The site on this target, a cupin type-2 domain-containing protein from Pseudomonadota, posed a problem of mixed chemistry. Its strands and loops placed aromatic and aliphatic side chains among charges and backbone groups, so a binder had to cover greasy surface while compensating polar atoms for the water they lost.

Target sequence: MPDHVVPIVTLADLPLTEHGNGARYQARAAQIAGRLGLKGLGARLVELPPGKRAWPRHHHYANEELVVILEGQGLWRFGAESRPVRAGDVLGAPAGGPETAHQLENDSDAPLRYLVVSTMHAPDVMGYPDSGKVAIFAGAPPGGDKAARTLEYVGRLGPTAGYWEGEA

Starting minibinder, 82 residues: SAIPSDEELDEMFEEIAKILEDVEVNGVELSAVEKSDALALAQQYLEALEEKGIDDEEAKSIARRLIKILRKELNEYYPYPV

All structures and binding effects described here were computed, not measured. The starting binder met the target through helix 2, helix 3 and a C-terminal loop. Each variant was made from the best design so far, called the parent sequence.

## Variant 1: D10E/P79A/V82Q

With D10E/P79A/V82Q, predicted affinity improved greatly over the starting design. The binder's terminal V82 had rested against target G42, V116, V117 and S118. Glutamine kept S118, reached M120 and P142, and hydrogen-bonded to H60 and the T119 backbone. In helix 3, P79A gave up packing against target R44, while binder Y77 gained a hydrogen bond to target Q31. Position 10, in helix 1, made no lasting contact either way. The new amide plausibly helped, although no replacement was tested alone. All three were carried forward.

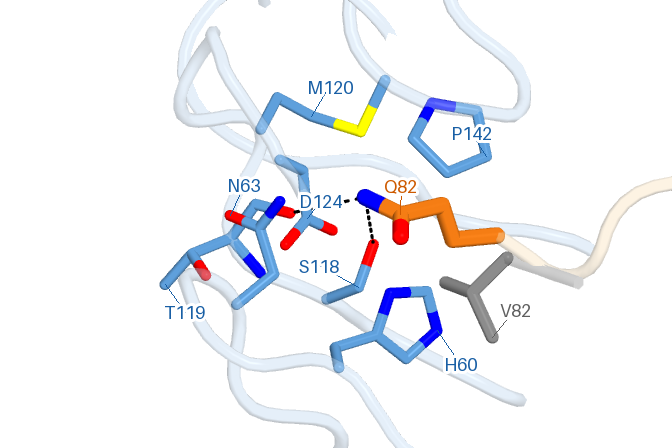
V82Q near target H60, S118, T119 and M120, with the old side chain gray, the new one orange and target residues blue. In every panel, a dashed line is a polar contact in that particular model; some don't hold up in repeat predictions, and the text doesn't count them.

## Variant 2: E76P

The E76P complex was predicted to hold together far less tightly than that of the parent sequence. Binder E76 had no steady target partner, yet the variant could not be placed reliably. Proline lacks a backbone NH and may have distorted helix 3.

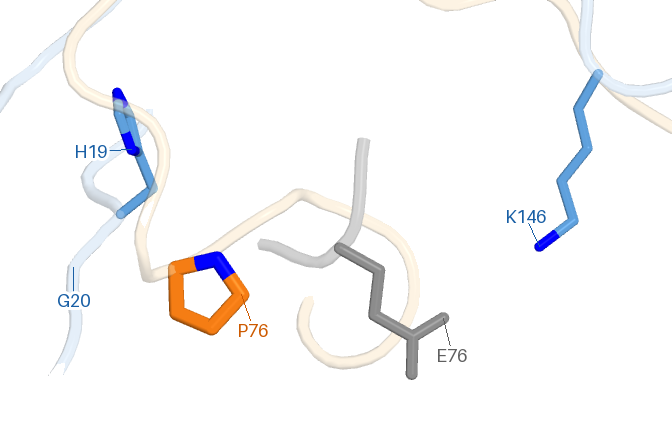
E76P laid onto the earlier design's pose, near target H19, G20 and K146.

## Variant 3: L74N

Edited by L74N, the binder was expected to bind much less strongly. L74, in helix 3, had leaned on target T17, and no dependable pose emerged with asparagine. A polar amide probably could not reproduce leucine's hydrophobic packing.

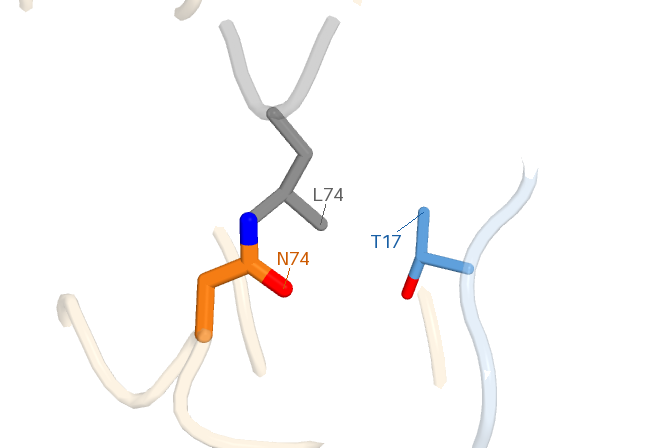
L74N beside target T17.

## Variant 4: Y77H

Carrying Y77H, the modelled binder engaged the target far less readily. This helix 3 tyrosine had hydrogen-bonded to target Q31 and the G143 backbone. Histidine still touched G143 but exchanged those bonds for one to target R44, suggesting that tyrosine's longer reach mattered.

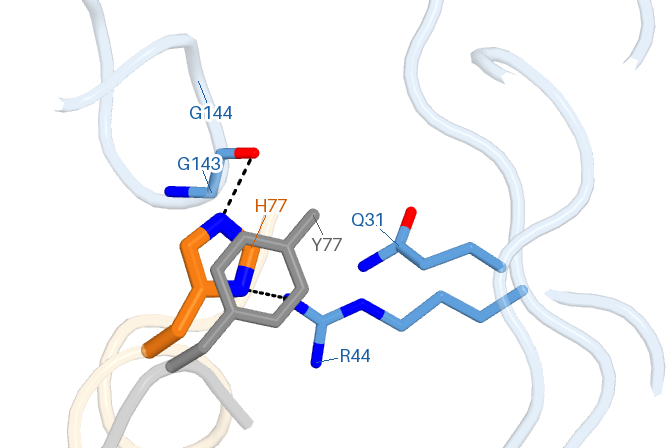
Y77H among target Q31, R44, G143 and G144.

## Variant 5: D37F/Y77H/Y78L

With D37F/Y77H/Y78L, computed affinity fell far below that of the parent sequence. Binder D37, in helix 2, had formed a salt bridge with target R35. Binder Y78 had nestled against target H19, A29, A30 and R44 and bonded to the Q31 backbone. The new arrangement was uncertain, and because Y77H was already damaging alone, the cost of the other replacements remained unknown.

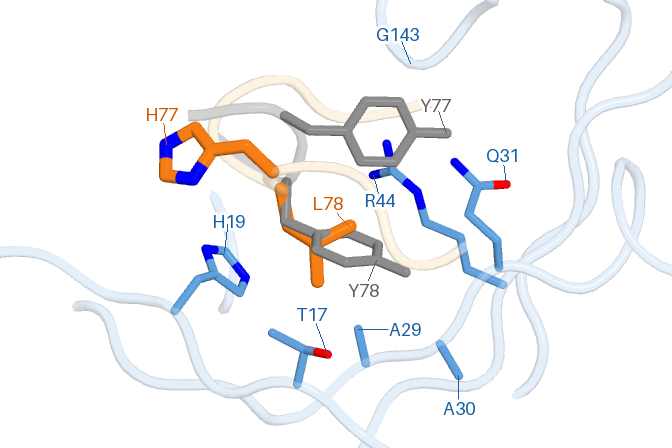
Y78L and Y77H near target H19, A29, Q31 and R44.

## Variant 6: L39H/P81Q/Q82V

The L39H/P81Q/Q82V variant formed a much weaker predicted complex. Binder P81 had fitted against target W55, H58 and M126; glutamine kept only W55 of these and bonded to R44, which lost its bond to the binder's Y80 backbone. V82 traded the terminal glutamine's contacts for packing against target E65, while H39 in helix 2 met target T17. The loss may have come from rearranging the binder's loop.

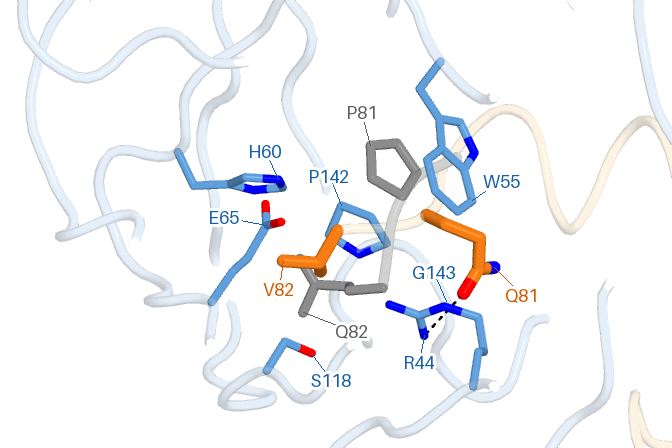
Q82V and P81Q near target R44, W55, H60 and E65.

## Variant 7: S36M/Q82W

Given S36M/Q82W, the binder was expected to attach far less strongly. S36, in helix 2, had only grazed the target, whereas binder Q82 had supplied hydrogen bonds. Tryptophan may have been too bulky, but without a trustworthy structure or separate tests, neither replacement could be blamed.

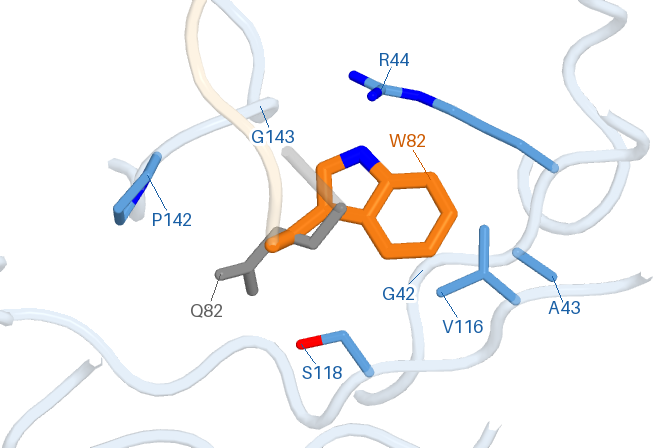
Q82W near target G42, R44, V116 and S118.

## Variant 8: A32V/Y80E

Bearing A32V/Y80E, the binder was predicted to bind more readily. In its loop, E80 kept tyrosine's packing against target F137 and P142, bonded to the G143 backbone, and formed salt bridges with K146 and R149. These gains may have outweighed losing a hydrogen bond to target E152 and placing a like charge near it. V32 gave helix 2 a new contact with target Q31, and binder Q82 shifted toward target G42 and A43. Both replacements were carried forward, their contributions unresolved.

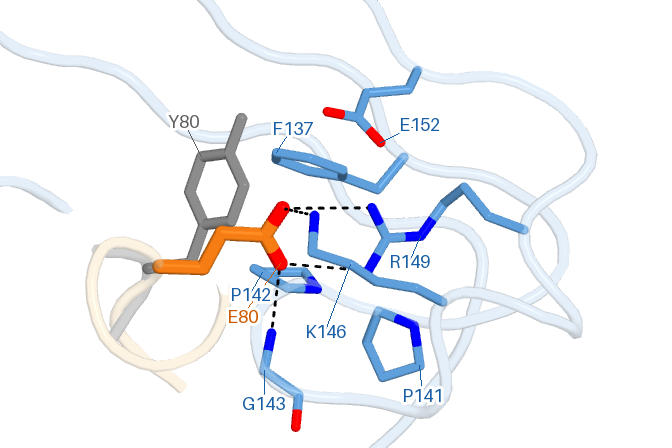
Y80E among target F137, P142, K146, R149 and E152.

## Variant 9: P81T

With P81T, predicted affinity dropped steeply from the new parent sequence. No convincing pose was found for the variant. Proline's ring had lain against target W55, H58 and M126, and probably offered both a nonpolar surface and a stiffer loop, consistent with variant 6.

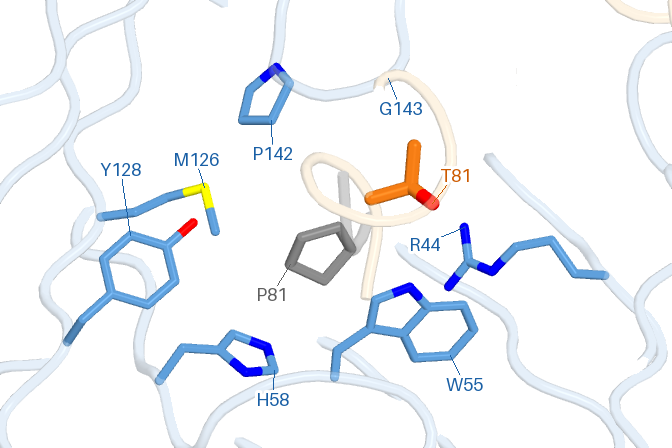
P81T near target W55, H58 and M126.

## Variant 10: Y77Q

The Y77Q complex was computed to be less tight than that of the parent sequence. Glutamine bonded to the backbones of target G143 and G144 but lost tyrosine's packing against G143 and its bond to Q31. Histidine had also lost the Q31 bond, strengthening the inference that it was useful.

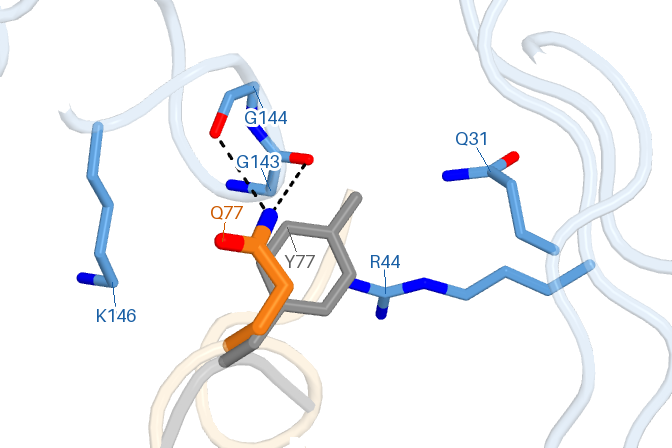
Y77Q near target Q31, R44, G143 and G144.

## Variant 11: N75H

Edited by N75H, the binder was expected to bind about as strongly as before. At this helix 3 position, both residues touched target H19 and hydrogen-bonded to the G20 backbone, so histidine apparently did the same job. The parent sequence kept N75.

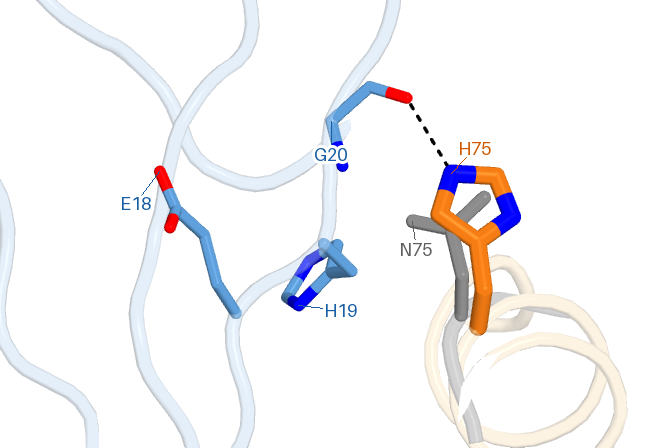
N75H beside target E18, H19 and G20.

## Variant 12: A40I/E80Y/Q82V

Carrying A40I/E80Y/Q82V, the modelled binder bound less readily. I40, in helix 2, made firmer contact with target P15. However, Y80 surrendered the salt bridges to target K146 and R149, and V82 lost glutamine's bonds to target R44 and the G42 and V116 backbones. Extra packing and a restored bond to target E152 seemingly failed to compensate.

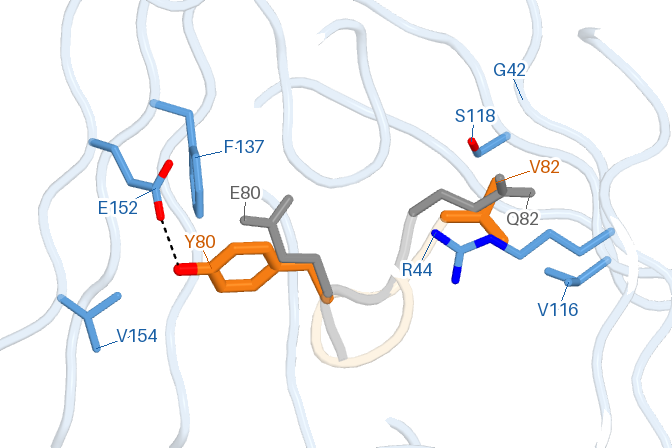
Q82V and E80Y near target G42, R44, V116, F137 and E152.

## Variant 13: V32P/E80Y/Q82V

With V32P/E80Y/Q82V, computed affinity diminished relative to the parent sequence. Binder P32 touched target Q31 as valine had, while the loop lost the same salt bridges and glutamine bonds as in variant 12. The repetition pointed toward the shared pair of replacements without separating them.

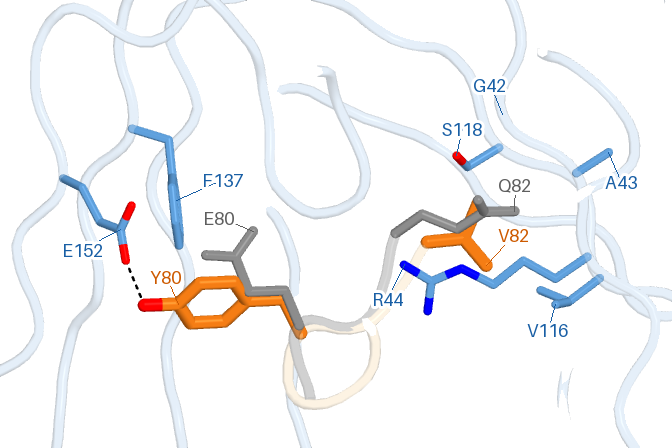
Q82V and E80Y near target G42, A43, S118, F137 and E152.

## Variant 14: S36E

The S36E variant formed a tighter predicted complex than the parent sequence. Serine had merely brushed target P15, T17 and R35. The longer glutamate lay against target A30 and Q31, bonded to the Q31 backbone, and formed a salt bridge with R35, which also paired with binder D37. Binder L39 regained packing against target T17. Reach and negative charge probably both contributed, and S36E was carried forward.

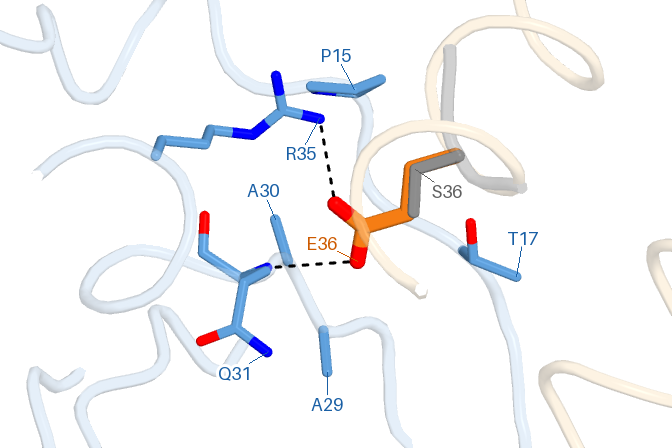
S36E near target A30, Q31 and R35.

## Variant 15: E80R/Q82S

Given E80R/Q82S, the binder was expected to bind less strongly. R80 paired with target E152, but lost the bridges to K146 and R149 and brought positive charge near the latter. S82 replaced glutamine's network with a backbone bond to target G143. Either change could have explained the decline.

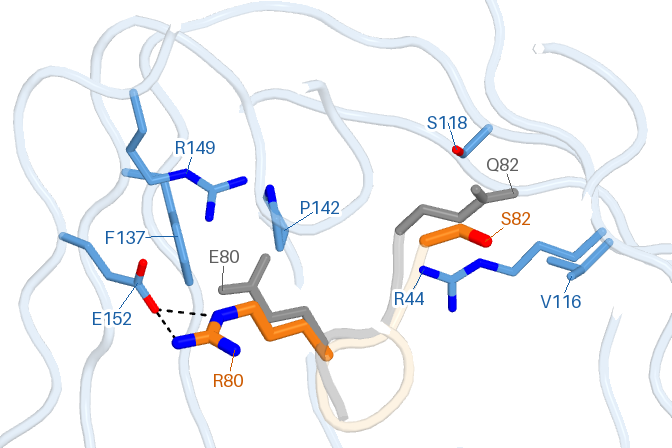
Q82S and E80R near target R44, S118, R149 and E152.

## Variant 16: E36T/Y78M/Q82Y

Bearing E36T/Y78M/Q82Y, the binder was predicted to bind far less readily. T36 lost the salt bridge to target R35, and binder positions 36, 77 and 78 all lost hydrogen bonds to target Q31. Y82 spread widely, reaching target E65 and M120, but its broad contact apparently could not offset the losses around Q31.

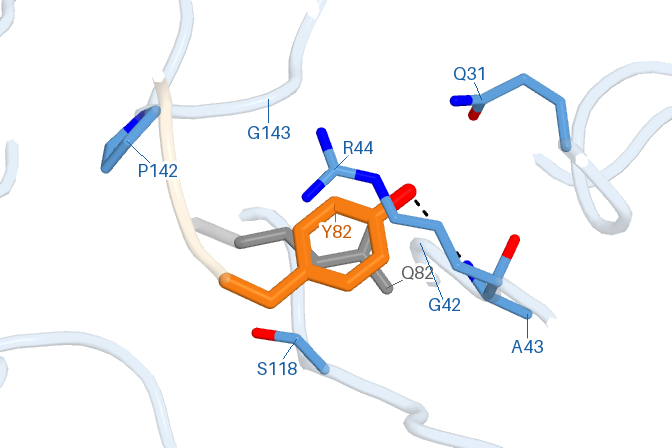
Q82Y near target G42, A43, R44 and S118.

## What the predictions favored

The best design was variant 14, which carried D10E/A32V/S36E/P79A/Y80E/V82Q. Its predicted binding far exceeded that of the start, and its interface was modelled with confidence.

Final sequence: SAIPSDEELEEMFEEIAKILEDVEVNGVELSVVEKEDALALAQQYLEALEEKGIDDEEAKSIARRLIKILRKELNEYYAEPQ

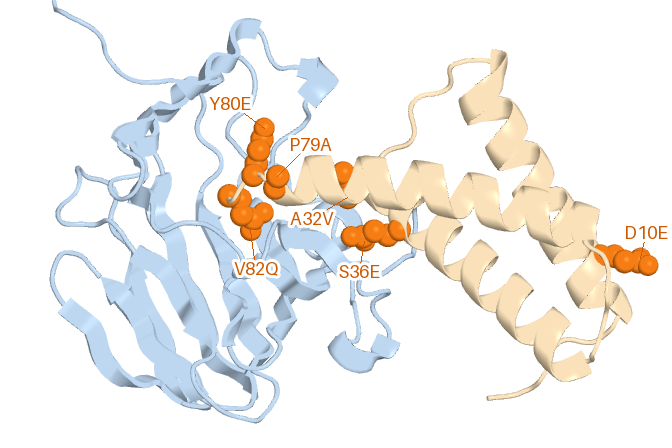
The final complex, with the target pale blue, the binder pale orange and side chains that differ from the start as orange spheres.

On binder helix 2, the predictions favored acidic E36 beside D37, both facing target R35, with nonpolar V33 and L39 supplying packing. On helix 3, they favored leucine at 74 against target T17 and tyrosines at 77 and 78 bonding to target Q31, although Y78 was never varied alone. Position 75 accepted asparagine or histidine.

In the binder's loop, they favored glutamate at 80 near target K146 and R149, proline at 81 against target W55, H58 and M126, and glutamine at 82 to satisfy target backbone groups. The preferences at 80 and 82 rested on combined replacements.

The changes to avoid were proline at 76, asparagine at 74, shorter polar residues at 77 and loss of the proline at 81. More tentatively, the predictions also disfavored tyrosine or arginine at 80, and small or bulky aromatic side chains at 82.